# Side-chain changes in a minibinder against a DUF2294 family protein

The starting design was a helical minibinder of 71 residues that laid its second and third helices across a largely helical surface of the target, a DUF2294 family protein from Actinomycetota. All structures were generated by modelling, and effects on binding were predicted from them rather than measured.

Target sequence: MPDRHHSSQQSIASEIAALYKSHYGRGPTSVAVHVVPGAVVCILEDVNSPTQASLLRYGAVDVADATHQRLQIGMADEMRSIVERAVGRPVRVYVPGFNAEDGATTDTFLLDPEEFPA

Starting design: MGPGEKILAQAIKDLNEQVDAGATYDELLEFGADSKNELDFKLYANPEISEAEIYDLADRYVRPVLKALAQ

This is the structural model for those sequences.
Amino acid sequence: MPDRHHSSQQSIASEIAALYKSHYGRGPTSVAVHVVPGAVVCILEDVNSPTQASLLRYGAVDVADATHQRLQIGMADEMRSIVERAVGRPVRVYVPGFNAEDGATTDTFLLDPEEFPA
Amino acid sequence: MGPGEKILAQAIKDLNEQVDAGATYDELLEFGADSKNELDFKLYANPEISEAEIYDLADRYVRPVLKALAQ
């Protein structure tokens, strides 16, 4: 259903960006949301905070990865709620992703299968 | 002392307390992750602190965190 995807993608993108801003002080410069069969994939750009950027300048990539993962885990329940409200289906599992060197983050939500038609 | 310097000084003091208490690498990593995110938030929340100063203060916190982790 094209209208379900467009409406869901817009609300997820704006709410996830706002969530990052509320926890980090600044939000990503872009959030691209893809609703596909069985998943919602969010791609966030430029999410590195000043301390993340500093860690990367010192080459502390492993520390930057670990500390960003803690941020994603801490927001996980709120992000699940955002996605569930937007798509009307439960999130089965949240799969975070992060590339410290580029400041790129993914927030991937695997959905419960839709019930089979009776 | 300016508001950014006060925020930084408190963060370093709290970090040093963890080190002095004998925190393990994993404990320091967890503490450092939470404290740096809090620092980022506090600095951006204060309108008196310029963005250039925020980046300087962030760098000045990250250095002692990395030093503590390397011990």

On binder helix 2, Asp40 hydrogen-bonded to target Ser49 and Thr51, Lys36 hydrogen-bonded to target Thr51 and Gln52, and Asp34 formed a salt bridge with target Arg70. On helix 3, Ile54, Tyr55 and Ala58 gathered around target Pro50, while Asp59, Val62, Arg63 and Leu66 met target Tyr58 and its neighbours. Each mutant was made from, and compared with, the best design at that point, called the parent.

## D40L+L69W

For the D40L+L69W mutant, binding was expected to be far weaker than the parent's. Leucine could not make the hydrogen bonds from binder Asp40 to target Ser49 and Thr51, and tryptophan added considerable bulk where binder Leu69 had met target Val63. The mutant could not be placed reliably on the target, so either explanation remained an inference.

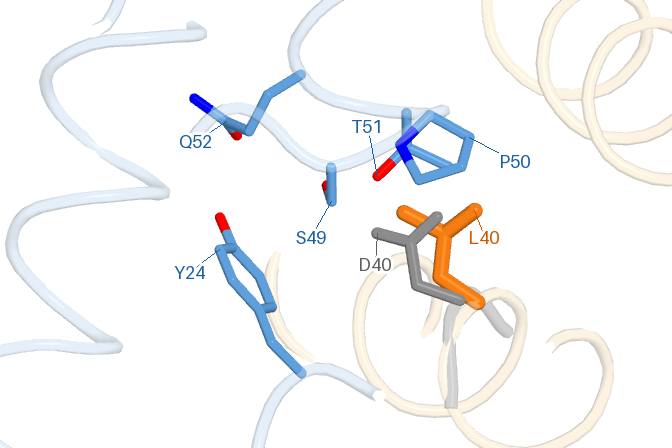
D40L overlaid on the parent's pose, with the old side chain in gray, the new one in orange and target residues, including Ser49 and Thr51, in blue. In every panel, a dashed line is a polar contact in that particular model; only those that persist from model to model count as bonds in the text.

## K6A+D40L

After K6A+D40L, the binder was predicted to hold the target far more loosely than the parent did, and no dependable complex emerged. Binder Lys6, on helix 1, had made no lasting contact with the target. The likelier cause was therefore D40L, which would leave target Ser49 and Thr51 facing a hydrocarbon in place of a hydrogen-bond acceptor.

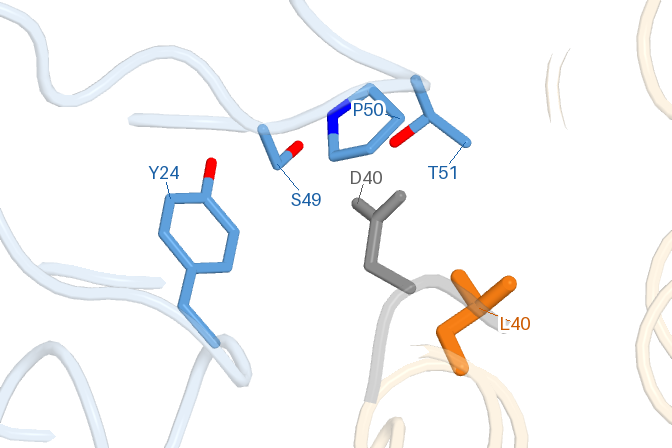
D40L superimposed on the parent's pose beside target Ser49, Pro50 and Thr51.

## L39Y+Y55W+V62H

With L39Y+Y55W+V62H, the modelled binder appeared to bind much less tightly, and its position was uncertain. Binder Leu39 had only grazed target Thr51, and binder Tyr55 had rested on target Pro50. Binder Val62, however, had nestled among target Thr51, Ser54, Leu55 and Tyr58, where a larger, polar histidine may have fitted poorly. The other enlargements could also have contributed.

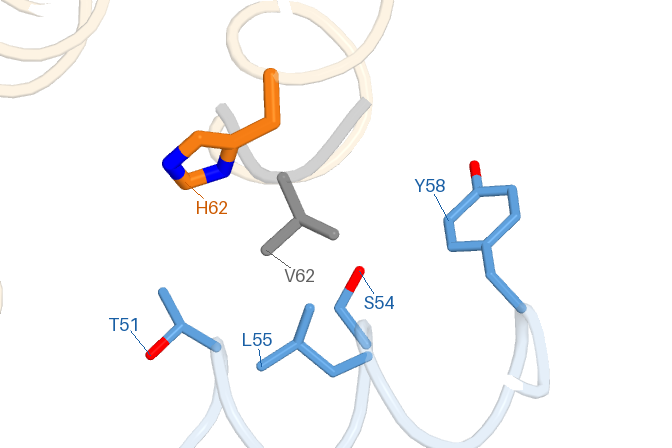
V62H overlaid on the parent's pose among target Thr51, Ser54, Leu55 and Tyr58.

## N37W+D40Y+A58T

The predicted effect of N37W+D40Y+A58T on binding was severely detrimental. Large rings replaced binder Asn37, beside target Tyr24, and the hydrogen-bonding binder Asp40. A branched threonine replaced binder Ala58, against target Pro50 and Thr51. Crowding and lost hydrogen bonds were both plausible, but there was no trustworthy structure to distinguish them.

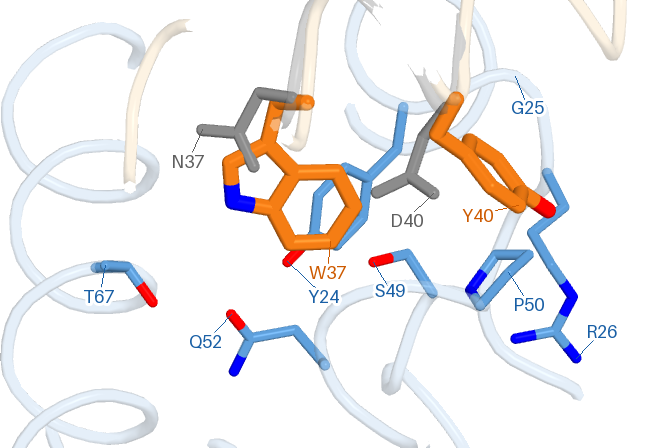
N37W+D40Y laid onto the parent's pose near target Tyr24, Ser49 and Pro50.

## D40N+Y55R+D59G

Carrying D40N+Y55R+D59G, the binder was computed to bind far worse than the parent, with no well-defined placement. Glycine removed the side chain through which binder Asp59 had hydrogen-bonded to target Ser54 and Tyr58 and paired with target Arg57, and it may have weakened helix 3. The other changes neutralized binder Asp40 and brought a positive charge near target Pro50. Their contributions could not be separated.

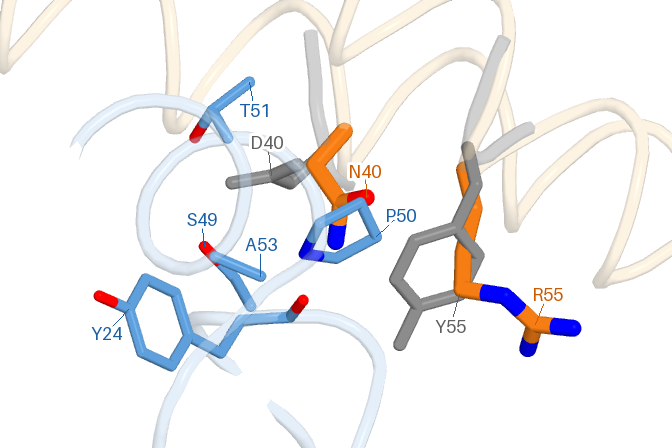
D40N+Y55R overlaid on the parent's pose around target Ser49, Pro50 and Thr51.

## A33N+V62T

For A33N+V62T, expected binding fell far below the parent's, and the complex was poorly defined. Binder Ala33 had lain against target Thr67 and Arg70, and binder Val62 against a patch including target Leu55 and Tyr58. Threonine resembles valine in shape but carries a hydroxyl, so both changes may have buried polar groups without suitable partners.

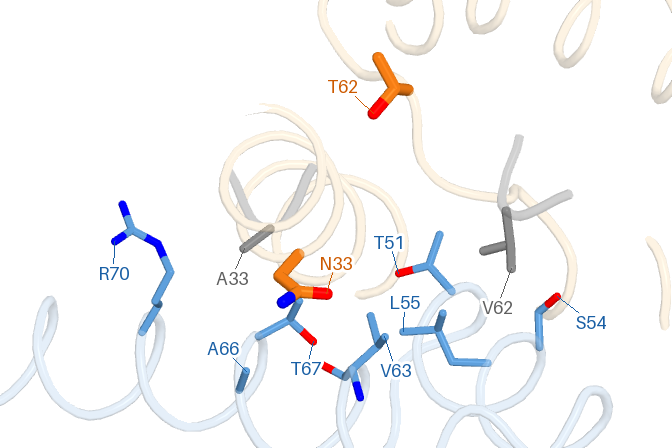
A33N+V62T superimposed on the parent's pose with target Thr51, Leu55, Thr67 and Arg70.

## Y25E+R63H+L69M

After Y25E+R63H+L69M, the predicted hold on the target was much looser than the parent's, and no reliable arrangement was found. Histidine may have been too short to reproduce the hydrogen bond from binder Arg63 to target Tyr58. Binder Tyr25 had no persistent target contact, although replacing it could have disturbed the binder's own fold. Methionine was a conservative replacement beside target Val63.

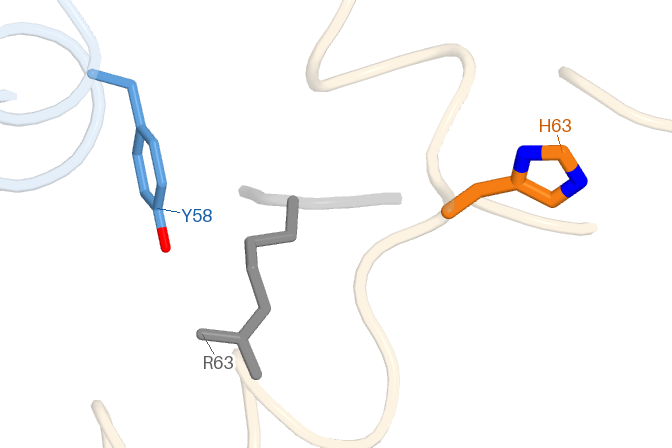
R63H laid onto the parent's pose beside target Tyr58.

## D34Q+L69M

With D34Q+L69M, the modelled binder appeared to bind about as tightly as the parent, which was retained. Binder Met69 preserved the contact with target Val63, making it an unlikely cause of the preceding loss. Binder Gln34 gave up the salt bridge to target Arg70, suggesting that this charge pair contributed little.

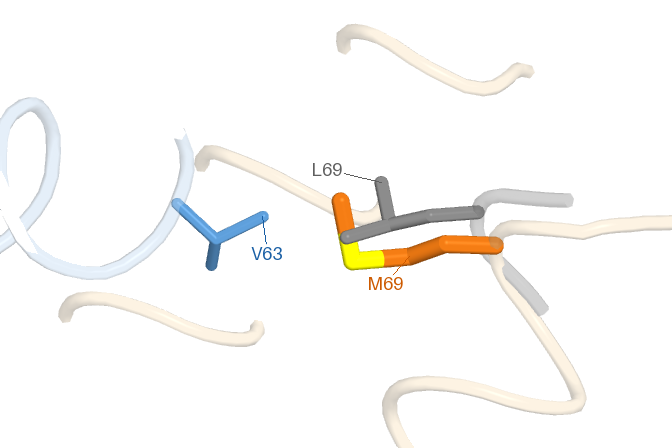
L69M beside target Val63.

## D34Q+Y55A+L69N

The computed effect of D34Q+Y55A+L69N was strongly detrimental. Binder Ala55 no longer covered target Pro50 and only brushed Arg57, while binder Asn69 scarcely reached target Val63. Contacts from binder Glu30 to target Arg70 and from binder Lys36 to target Leu55 also disappeared. Since losing the salt bridge through D34Q had just been tolerated, the reduced nonpolar contact was the more probable cause.

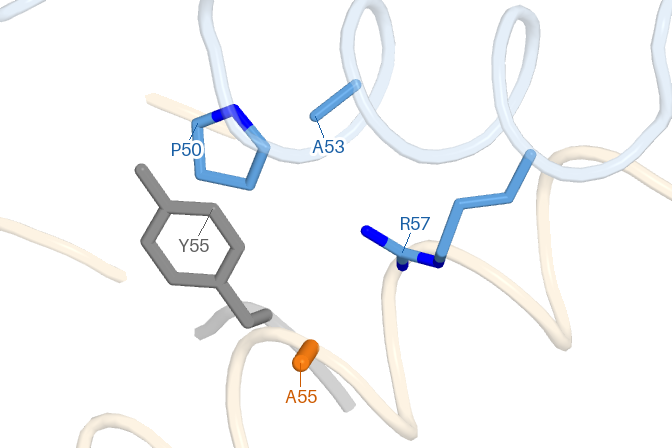
Y55A with target Pro50, Ala53 and Arg57.

## K36M+N37H

Carrying K36M+N37H, the binder was predicted to bind better than the parent, and this mutant became the new parent. Binder Met36 gave up lysine's hydrogen bonds to target Thr51 and Gln52 but stayed against Thr51 and Leu55. Binder His37 met target Tyr24 as asparagine had. Methionine may have avoided the cost of partly burying a charge, although neither change was tested alone.

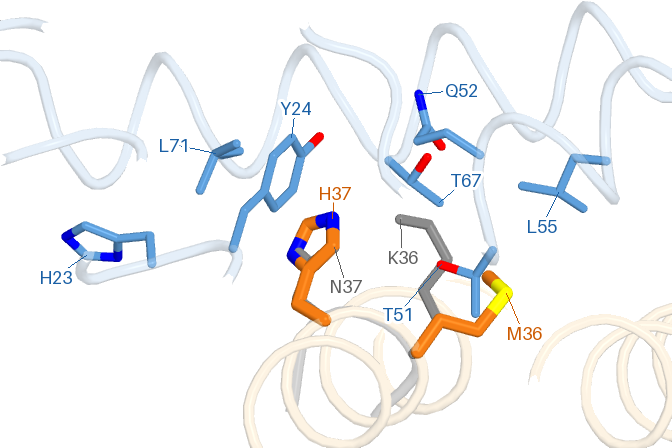
K36M+N37H with target Tyr24, Thr51, Gln52 and Leu55.

## M36Y+A58W

For the M36Y+A58W mutant, binding was expected to be far weaker than the new parent's. Binder Met36 and Ala58 had both lain against target Thr51, and aromatic rings probably needed more room than that region offered. The mutant's placement was too uncertain to confirm this.

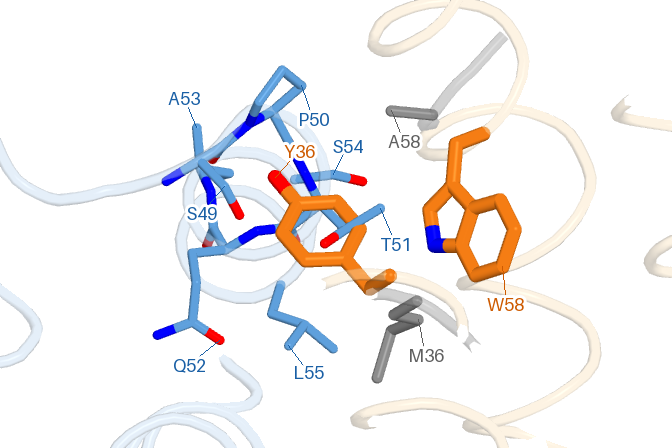
M36Y+A58W overlaid on the parent's pose around target Pro50, Thr51 and Leu55.

## Y55I+A58L

After Y55I+A58L, the binder was predicted to hold on more loosely than the parent did. Both new side chains touched target Pro50, but binder Leu58 lost alanine's contact with target Thr51. Binder Asp40 also lost its close fit against target Ser49 and Thr51, along with its hydrogen bond to the Thr51 backbone. The larger leucine may have wedged the surfaces apart, disturbing a contact on the neighbouring helix.

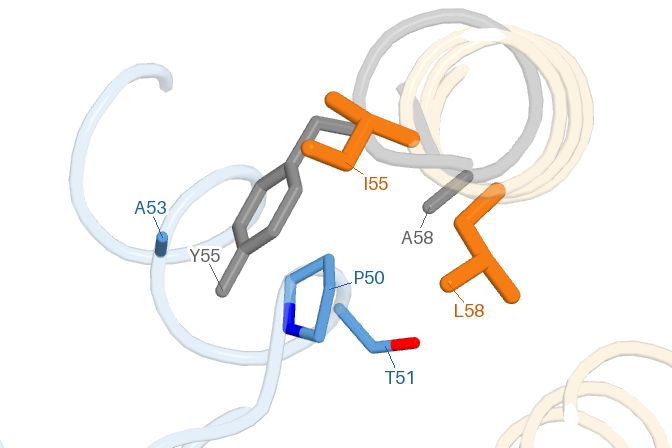
Y55I+A58L with target Pro50, Thr51 and Ala53.

## D34Q+H37T+Y55L

With D34Q+H37T+Y55L, modelled binding appeared about as tight as before, and the parent was kept. Binder Thr37 still met target Tyr24, and the salt bridge to target Arg70 was again lost without evident cost. Binder Leu55 maintained contact with target Pro50, suggesting that a sizeable aliphatic side chain could stand in for the ring.

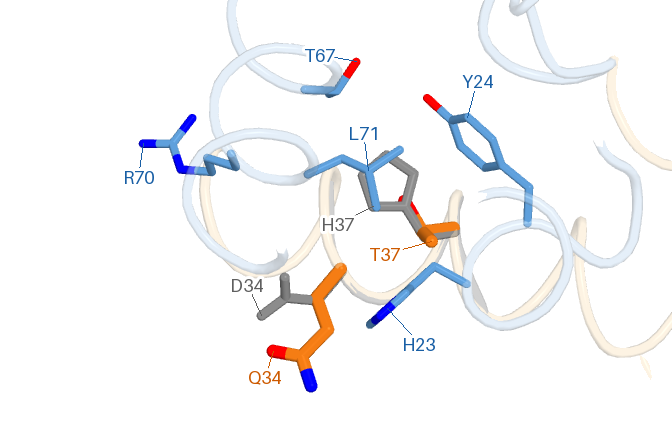
D34Q+H37T near target Tyr24, Thr67 and Arg70.

## D40L+R63K

The predicted effect of D40L+R63K was highly detrimental, leaving no credible binding arrangement. Lysine conserved the charge of binder Arg63 beside target Tyr58, whereas leucine again removed the group that hydrogen-bonded to target Ser49 and Thr51. D40L had now fared badly alongside three different changes, which pointed to the binder's aspartate as an anchor.

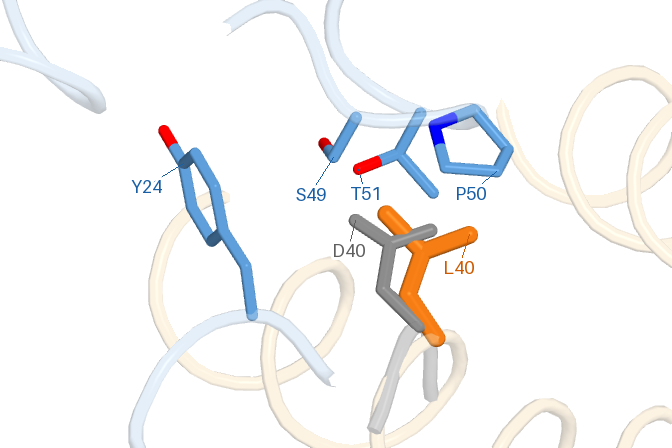
D40L laid onto the parent's pose with target Tyr24, Ser49, Pro50 and Thr51.

## A9S+A33V+H37N

Carrying A9S+A33V+H37N, the binder was computed to bind better than the parent and replaced it. Binder Val33 reached target Ala66 and Arg70 as well as Thr67. The restored binder Asn37 left target Tyr24 for Thr67 and Leu71, hydrogen-bonding to the Thr67 backbone, while binder Ser9 made no consistent contact. A closer fit along this target helix may have outweighed the loss of binder Glu30's salt bridge to target Arg70 and binder Leu69's contact with target Val63.

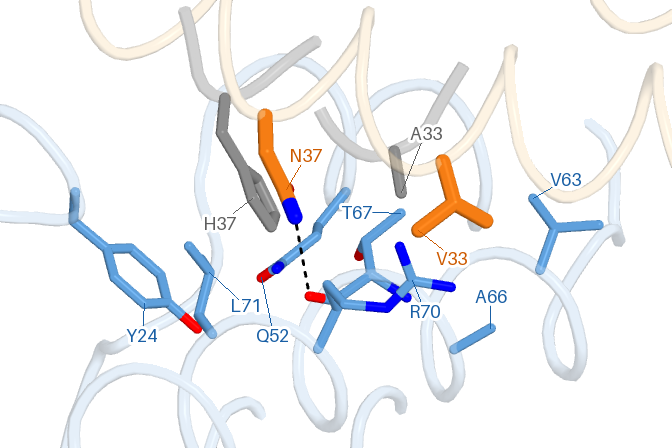
A33V+H37N with target Tyr24, Ala66, Thr67, Arg70 and Leu71.

## V33A+A58S+R63K

For V33A+A58S+R63K, expected binding was on par with that of the parent, which stayed in place. Binder Ala33 touched the same target residues as valine had, binder Ser58 fitted against target Pro50 and Thr51, and binder Lys63 remained beside target Tyr58. Binder Leu29 regained target Ala66, and binder Glu30 recovered its salt bridge to target Arg70. Either valine mattered little by itself, or other adjustments compensated for its removal.

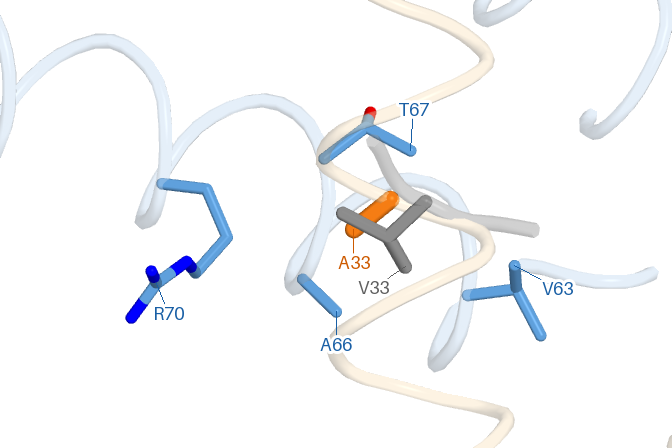
V33A with target Val63, Ala66, Thr67 and Arg70.

## D34Y+N37E+Y55M

After D34Y+N37E+Y55M, the modelled grip on the target was looser than the parent's. Binder Glu37 lost the hydrogen bond to the target Thr67 backbone and only skimmed Leu71, while binder Tyr34 kept just a glancing contact with target Arg70. Binder Met55 still covered target Pro50. Because that Arg70 salt bridge had seemed dispensable, a poorly accommodated charge at binder position 37 was a plausible, though unisolated, cause.

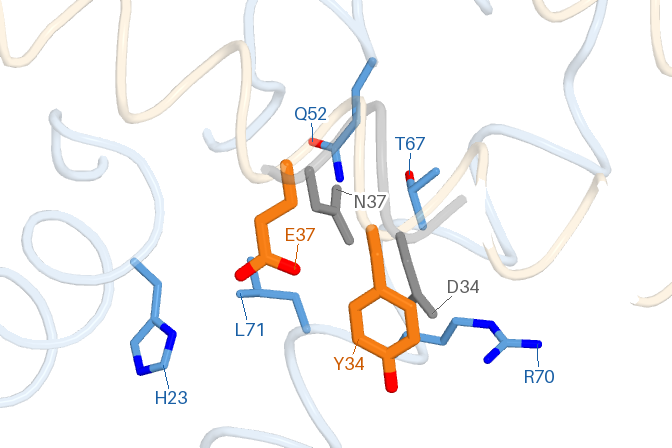
D34Y+N37E near target Thr67, Arg70 and Leu71.

## D40S+A58W+V62Y

The computed effect of D40S+A58W+V62Y was severely detrimental, and the binder could not be positioned with confidence. All three original side chains had converged on target Thr51. Serine probably lacked the reach and charge of binder Asp40, while the rings replacing binder Ala58 and Val62 probably overfilled spaces suited to compact residues.

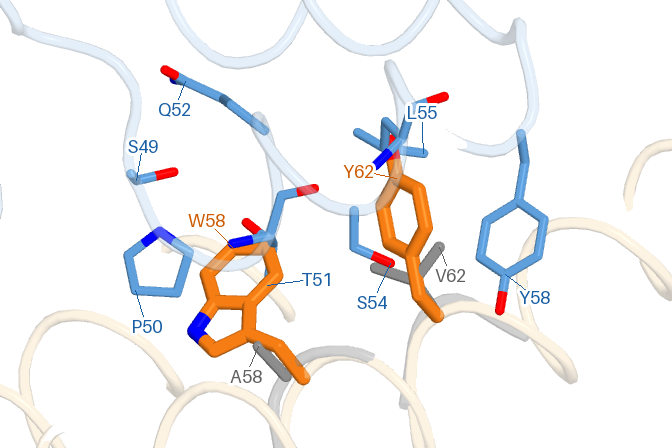
A58W+V62Y superimposed on the parent's pose with target Pro50, Thr51, Leu55 and Tyr58.

## N37L+Y44S

Carrying N37L+Y44S, the binder was predicted to bind much like the parent, and the changes were not kept. Binder Leu37 exchanged the hydrogen bond to the target backbone for contacts with target Tyr24, Thr67 and Arg70. Binder Ser44 lost tyrosine's contact with target Pro50 but hydrogen-bonded to target Arg26, which also gained a salt bridge from binder Glu51. These gains and losses may have cancelled.

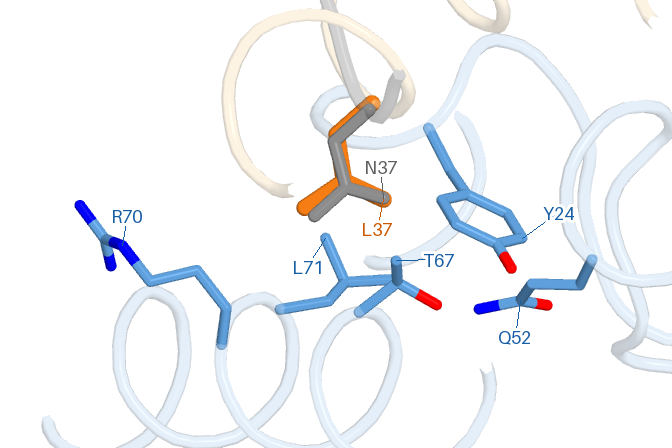
N37L among target Tyr24, Thr67, Arg70 and Leu71.

## The final design: A9S+A33V+K36M

The best design arose from K36M+N37H followed by A9S+A33V+H37N, which returned binder position 37 to asparagine. It was predicted to bind far better than the starting design, and its interface was modelled with confidence.

Final design: MGPGEKILSQAIKDLNEQVDAGATYDELLEFGVDSMNELDFKLYANPEISEAEIYDLADRYVRPVLKALAQ

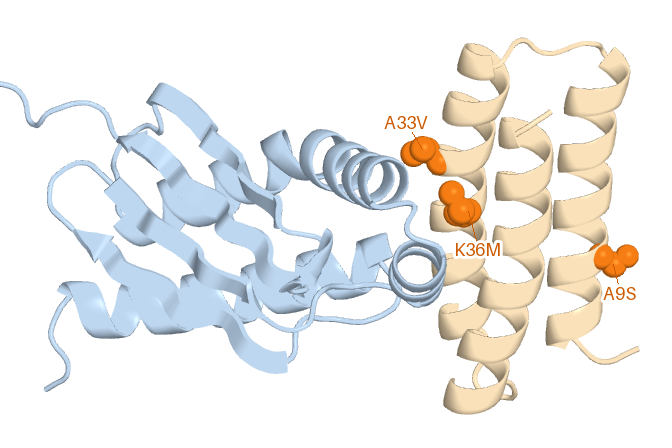
The whole final complex, with the target in pale blue, the binder in pale orange and the side chains changed by A9S+A33V+K36M as orange spheres.

## What the target wants from a binder

The predictions favored a close fit around target Ser49, Pro50 and Thr51, extending to Leu55 and Tyr58. On the binder, this meant a hydrogen-bonding aspartate at position 40, a small alanine or serine at 58, a compact nonpolar valine at 62, and a substantial side chain such as tyrosine or leucine at 55. Methionine at binder position 36 accompanied an improvement. Binder Asp59 supplied polar contacts to target Ser54, Arg57 and Tyr58, and either arginine or lysine served at binder position 63.

Elsewhere the predictions allowed more freedom. The binder accepted alanine or valine at 33, glutamine at 34, serine at 44, leucine or methionine at 69, and several uncharged residues of moderate size at 37, where the best design had asparagine.

Because changes were always made in combination, these preferences remain inferences. The predictions argued most consistently against replacing binder Asp40, adding much bulk at binder position 58, and placing polar or aromatic side chains at binder position 62.